Q: The target is a PqqD family protein from Intrasporangium sp.

Target sequence: MTDDVVRATPLVDLLEVDDGAVVLIEDGDGARVLKVSAVARTILSLTQGGATLRSIGVELSARFGTPGEETVEAAVSALVEELARQGLVEVQRGG

Starting minibinder: MKLPSTRLLRKLWKDAEEAAKRLKDKPENASVTIKSEDFGEIEFRYYGAKPKGGVIISANIPAEKLKKLEQ

Backbone model:
Amino acid sequence: MTDDVVRATPLVDLLEVDDGAVVLIEDGDGARVLKVSAVARTILSLTQGGATLRSIGVELSARFGTPGEETVEAAVSALVEELARQGLVEVQRGG
Amino acid sequence: MKLPSTRLLRKLWKDAEEAAKRLKDKPENASVTIKSEDFGEIEFRYYGAKPKGGVIISANIPAEKLKKLEQ
């Protein structure tokens, strides 16, 4: 799990806003528009060239602090999994 | 690429921000419909980790709606 490699997928466009970003991606012949949090936006930046879940956790903890009610690993994994479902990242297992 | 340029995002970002405002305190998988000036009604849905972290609110815009904007 922590050695999985996460890579941001290509975006059509991204607009930074005060509390994150609004992102546009292709969805077949249509589009998907997304509002993502500052934490999610940071994951997209960190994963442009690929990043392990472990390294993402280290960077997010440094920038945003540790989560109070769960482990850093659990929080990062949950968010990365959802970003993958939305088409914003790809995850390569056991890298 | 068949999608319009950055112009599309400039038309949509305020709609996405409004949806985020309305969904801020709602449970996971809640949705809201926003009347977009250029796209008609767009349904945004809250996905992702619960309120302490990465909020992801997304909507699909079908190709039919994108084509109508090209007139």

A: All structures here are modeled, so every effect on binding is a prediction, not a measurement.

Q: What happens when the binder takes tryptophan in place of Lys52 and tyrosine in place of Asn60?

A: Computed binding goes up, and both swaps stay. Loop residue Lys52 has no steady partner, whereas tryptophan nestles among the target's Val39, Leu60, Phe64, Pro67, Ala75 and Val76. On strand 3, Tyr60 trades hydrogen bonds to target Asp27 and Arg32 for packing against Asp27 and Gly30. Filling the hydrophobic pocket probably helps, though the two effects aren't separated.

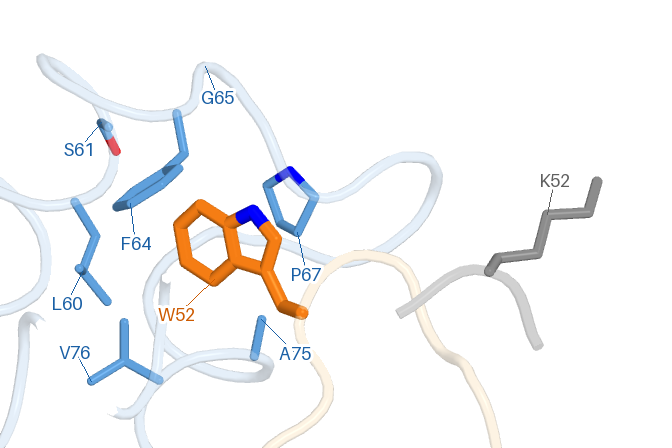
Tryptophan in place of Lys52 near target Leu60, Phe64 and Val76, with the old side chain gray, the new orange and the target blue. Only one of the repeated predictions is pictured each time, with dashes for its possible hydrogen bonds; some don't hold up in repeat predictions, and the text doesn't count them.

Q: And lysine in place of Trp13, with serine in place of Val55?

A: This pair is predicted to stabilize the complex and carries forward. On helix 1, Lys13 still touches target Leu15 and exchanges Val22 for Val17, presumably using its hydrocarbon stem. Loop position 55 leaves target Leu34, Glu82 and Gln86 to hydrogen-bond with Ser37, which may extend the strand pairing between the proteins.

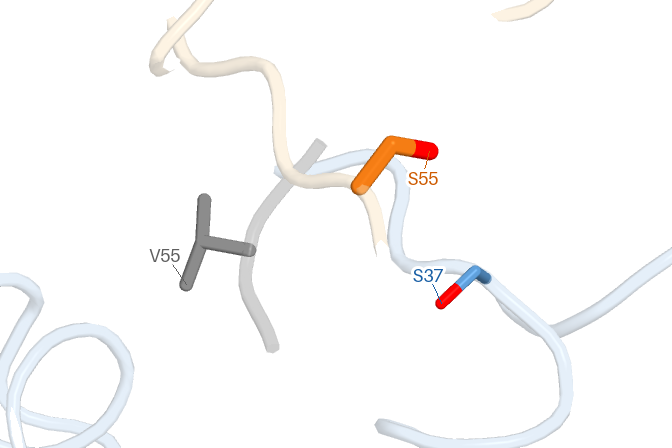
Serine in place of Val55, beside target Ser37.

Q: What about tryptophan in place of Phe44 and leucine in place of Ala59?

A: The design is less likely to bind, by the model, so neither stays. Both larger strand residues touch target Val33, but the binder's Ser58 loses its hydrogen bond to target Gln86. Extra bulk around one valine may shift the paired strand.

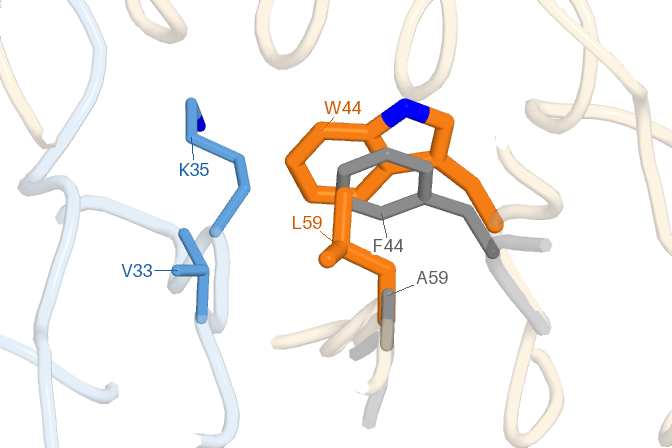
Leucine in place of Ala59 and tryptophan in place of Phe44, with target Val33 and Lys35.

Q: How does lysine in place of Glu17 fare, with arginine in place of Phe44?

A: Computed binding drops sharply, and both are discarded. Helix position 17 has little target contact either way. Arg44 gives up phenylalanine's contact with target Val33, and helix 1 loses contacts with target Val22 and Leu24. A charge seems ill suited to this nonpolar patch.

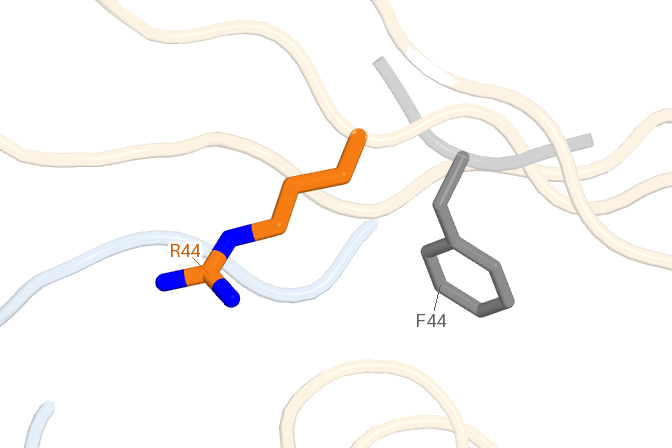
Arginine in place of Phe44, with no target residue close enough to draw.

Q: Suppose we put asparagine in place of Ala16 and methionine in place of Ile61?

A: Computed binding is about level, so the best design so far stands. Asn16 keeps the helix against target Val22 and also reaches Lys35. Met61 retains the backbone hydrogen bond to target Ala31, which requires no particular side chain.

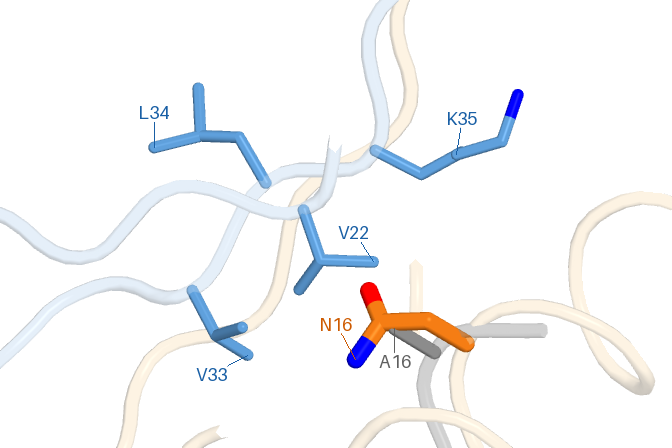
Asparagine in place of Ala16, near target Val22 and Lys35.

Q: What of aspartate in place of Leu12 and threonine in place of Ala59?

A: They are predicted to destabilize the complex greatly and are dropped. Asp12 on helix 1 still meets target Val33, and Thr59 keeps its backbone bond there, but the binder's Phe44 loses that valine. Burying a carboxylate where leucine sat is probably costly, and threonine may add crowding.

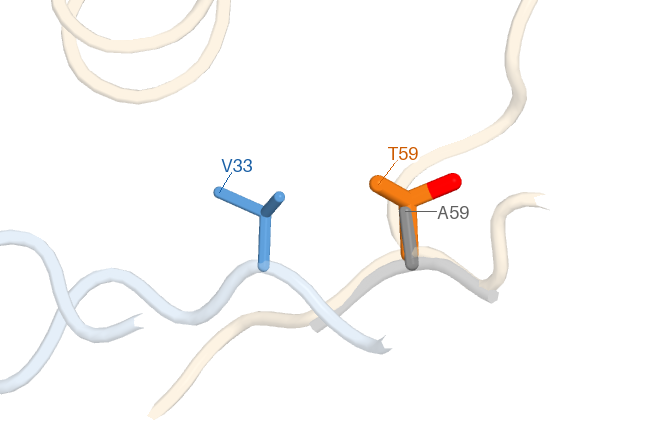
Threonine in place of Ala59, beside target Val33.

Q: And a round with lysine in place of both Leu8 and Glu17?

A: The design is about as likely to bind, by the model, and neither swap is adopted. Lys8 loses leucine's contact with target Leu24, but the binder's Pro4 picks it up, perhaps compensating. Position 17 merely grazes the target, at Val17 before and Asp18 after.

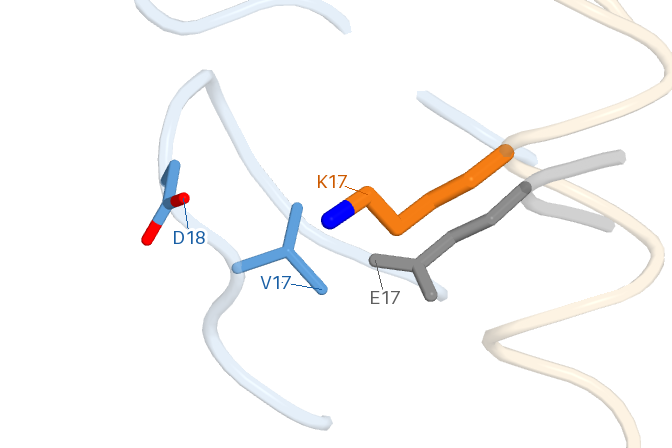
Lysine in place of Glu17, near target Val17 and Asp18.

Q: What comes of serine in place of Tyr47, glycine in place of Pro51, valine in place of Ile57 and lysine in place of Ala63?

A: Computed binding rises, and all four join the best design so far. In the loop, Ser47 keeps target Glu82 but loses Gln86, while Gly51 gives up proline's packing against target Ala75 and Ala78. Val57 preserves the strand's backbone bond to target Lys35, and position 63 on helix 2 stays against target Asp29, where a positive charge may suit. These contacts don't clearly explain the gain.

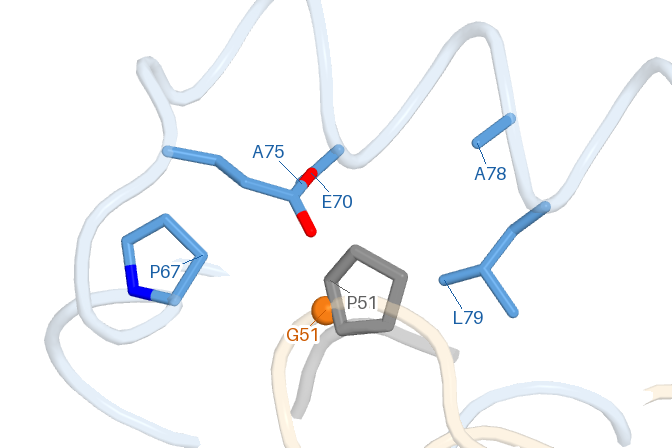
Glycine in place of Pro51, near target Ala75, Ala78 and Leu79.

Q: How about valine in place of Ala16, leucine in place of Phe44, alanine in place of Ser55 and tryptophan in place of Tyr60?

A: By the model, this design is far less likely to bind, and it is set aside. Val16 shifts from target Val22 to Lys35, Leu44 loses target Val33, and Ala55 keeps only part of the hydrogen bonding to target Ser37. Together these losses apparently outweigh Trp60's new bond to the backbone of target Asp27.

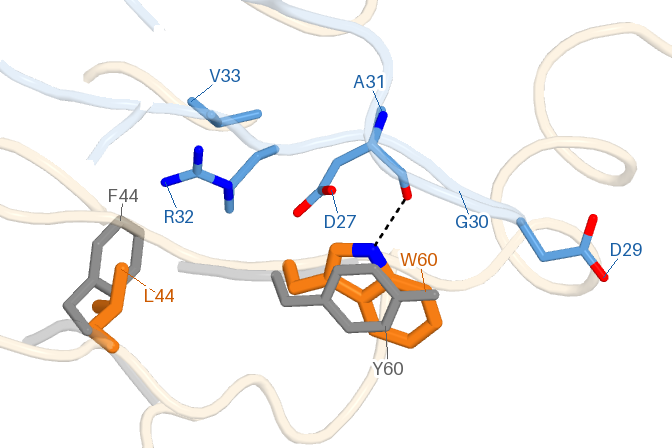
Tryptophan in place of Tyr60 and leucine in place of Phe44, with target Asp27, Arg32 and Val33.

Q: What do aspartate in place of Pro4 and phenylalanine in place of Leu69 do?

A: They are predicted to stabilize the complex, and both are kept. Neither loop position 4 nor position 69 on helix 2 steadily touches the target, before or after, so contacts offer no explanation. An effect on the binder's own fold is possible.

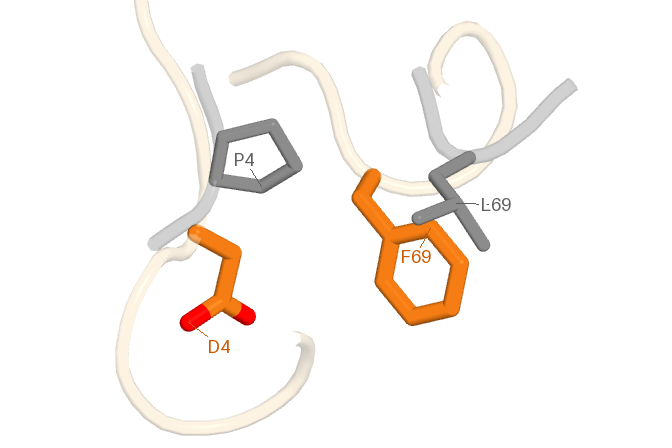
Aspartate in place of Pro4 and phenylalanine in place of Leu69, with no target residue close enough to draw.

Q: And leucine in place of Gly51, with tryptophan in place of Ile61?

A: Computed binding falls steeply, so both go. Leu51 gains contact with target Glu70 and Ala75, and Trp61 keeps isoleucine's partners, target Ala31 and Val33. However, the binder's Phe44 loses target Val33 and its Leu9 loses target Val22, suggesting that the added bulk disrupts existing packing.

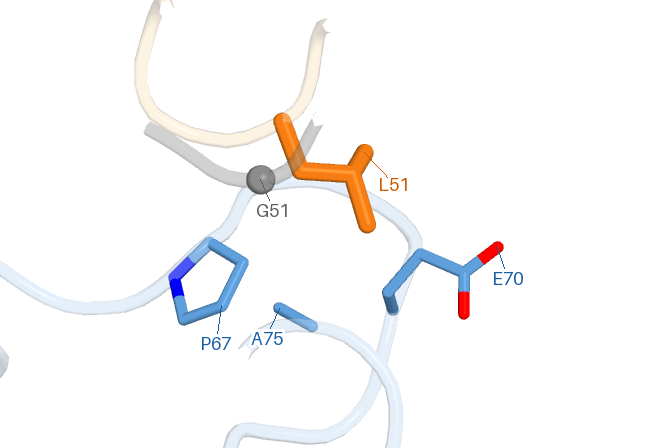
Leucine in place of Gly51, near target Pro67, Glu70 and Ala75.

Q: What about alanine in place of Ser5, isoleucine in place of Leu8, and tyrosine in place of both Leu9 and Lys50?

A: The set is predicted to destabilize the complex severely and is rejected. On helix 1, Ala5 loses serine's hydrogen bond to target Asp13, Ile8 stays on target Leu24, and Tyr9 bonds to the target backbone around Leu14 and Val22. In the loop, Tyr50 adds target Ala78 and Glu82, while Trp52 loses target Leu79. Tyrosine may fit leucine's niche poorly despite its new bonds, but no single swap can be blamed.

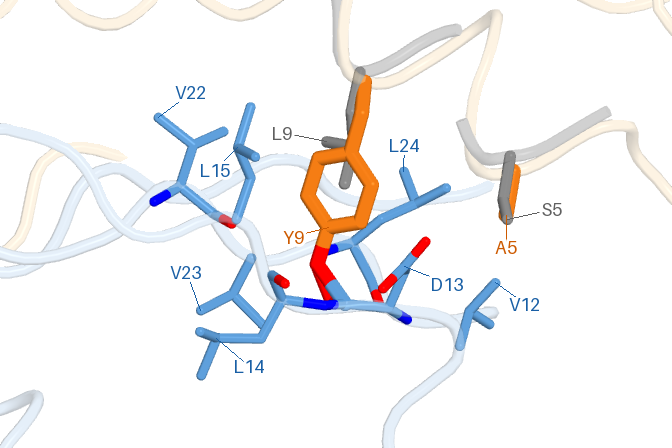
Tyrosine in place of Leu9 and alanine in place of Ser5, with target Asp13, Leu15 and Leu24.

Q: What happens with proline in place of Gly51 and alanine in place of Lys63?

A: Computed binding hardly moves, so Gly51 and Lys63 remain. Proline rests against target Glu70, Ala75, Ala78 and Leu79, a surface glycine only brushes, and Ala63 still meets target Asp29. Since this undoes half of an earlier round, that round's gain may owe more to Ser47 or Val57.

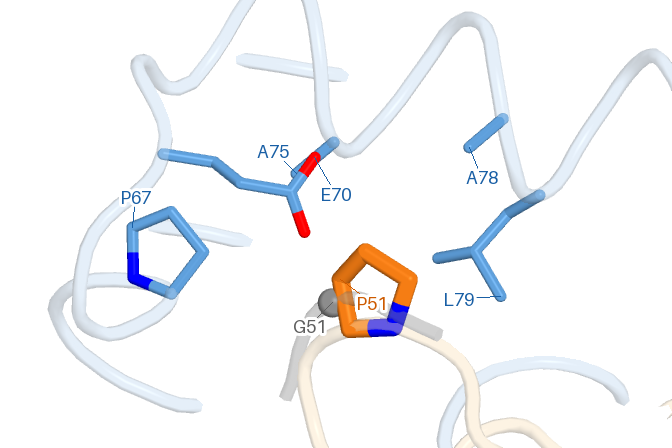
Proline in place of Gly51, near target Glu70, Ala75 and Leu79.

Q: And proline in place of Ser5, with arginine in place of Ser55?

A: That binder is much less likely to bind, by the model, and isn't kept. Pro5 touches target Val12 but has no hydroxyl to offer Asp13. Arg55 retains backbone pairing with target Ser37 but loses the additional hydrogen bond there. Either site may prefer a small polar residue.

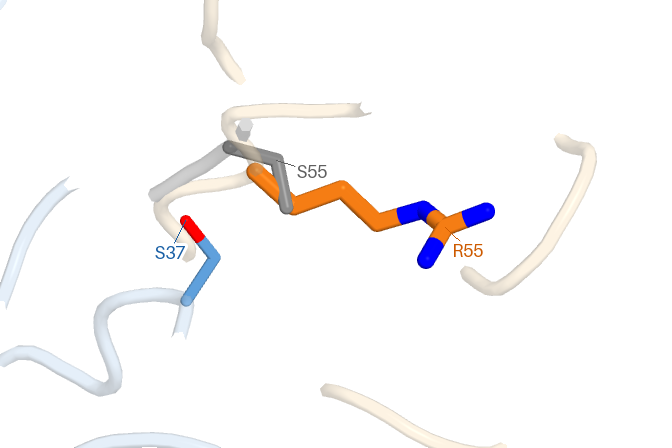
Arginine in place of Ser55, beside target Ser37.

Q: How does the binder fare with aspartate in place of both Ser5 and Pro62, isoleucine in place of Ala16 and phenylalanine in place of Leu66?

A: Computed binding goes down, and none carries forward. Asp5 leaves target Asp13, plausibly through charge repulsion. Ile16 reaches beyond target Val22 to Val33, Leu34 and Lys35, while the binder's Phe44 loses its contact, perhaps crowded out. Loop position 62 still only skims target Gly30, and Phe66 on helix 2 keeps target Ala31 but loses Gly30.

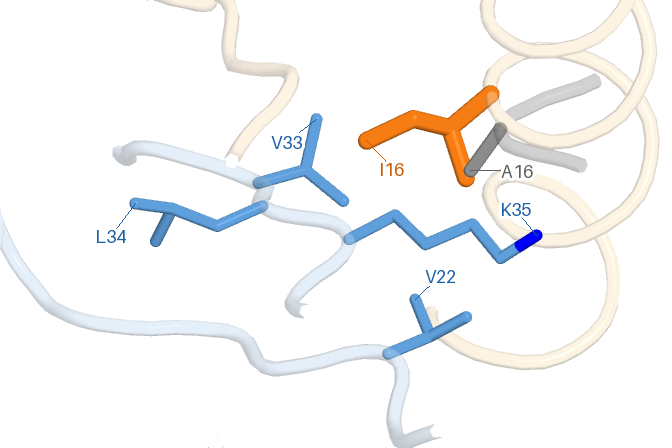
Isoleucine in place of Ala16, near target Val22, Val33 and Lys35.

Q: What of valine in place of Ser55 and lysine in place of Tyr60?

A: The pair is predicted to destabilize the complex and is left out. Val55 keeps only the backbone pairing with target Ser37. Lys60 loses tyrosine's contacts with target Asp27 and Gly30 and lies against Arg32, where another positive charge is probably unwelcome.

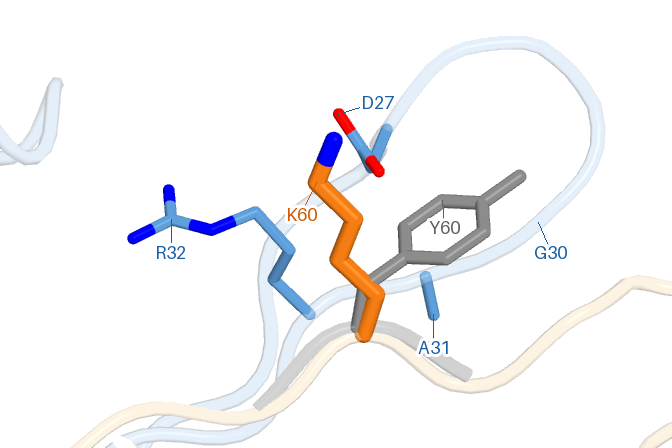
Lysine in place of Tyr60, near target Asp27, Gly30 and Arg32.

Q: And lysine in place of Ser5, with valine in place of Trp52?

A: Computed binding goes far down, and neither stays. Lys5 replaces serine's hydrogen bond with salt bridges to target Asp13 and Glu26. Val52, however, reaches only target Ala75, losing the rest of the pocket and tryptophan's hydrogen bond to the backbone of Gly65. The emptied pocket is the likelier cause.

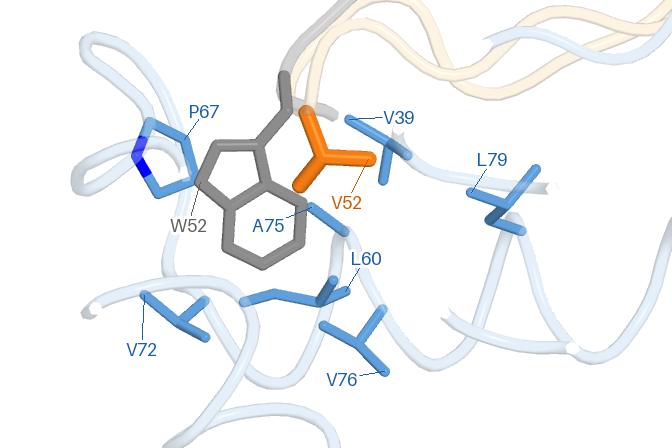
Valine in place of Trp52, with target Val39, Leu60, Ala75 and Val76.

Q: Which design is best overall?

A: It carries Asp4, Lys13, Ser47, Gly51, Trp52, Ser55, Val57, Tyr60, Lys63 and Phe69. By the model, it is far more likely to bind than the start, and its interface is predicted with confidence.

Its sequence: MKLDSTRLLRKLKKDAEEAAKRLKDKPENASVTIKSEDFGEIEFRYSGAKGWGGSIVSAYIPKEKLKKFEQ

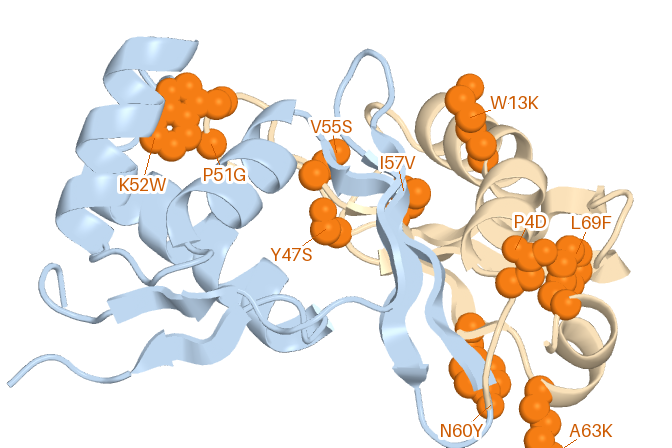
The final complex, with the target pale blue, the binder pale orange and side chains that differ from the start as orange spheres.

Q: So what does this target want from a binder?

A: The predictions favor a strand whose backbone, from binder position 55 to 61, pairs with target Ser37, Lys35, Val33 and Ala31. Along it, they favor a small serine at 55, a hydrophobic Ile56 against target Val36 and Leu83, and an aromatic Tyr60 across target Asp27 and Arg32. Just before it, the large ring of Trp52 fills the target's hydrophobic pocket.

The binder's nonpolar Leu9, Leu12, Ala16 and Phe44 cover target Leu15, Val22, Leu24 and Val33, while Ser5 offers a hydroxyl to target Asp13.

Because the swaps come in groups, individual preferences are inferences. Still, the predictions argue against charge at binder positions 12 and 44, a small residue at 52, and extra bulk around target Val33. Every round in which Phe44's contact with that valine is lost lowers computed binding, even when new contacts appear elsewhere.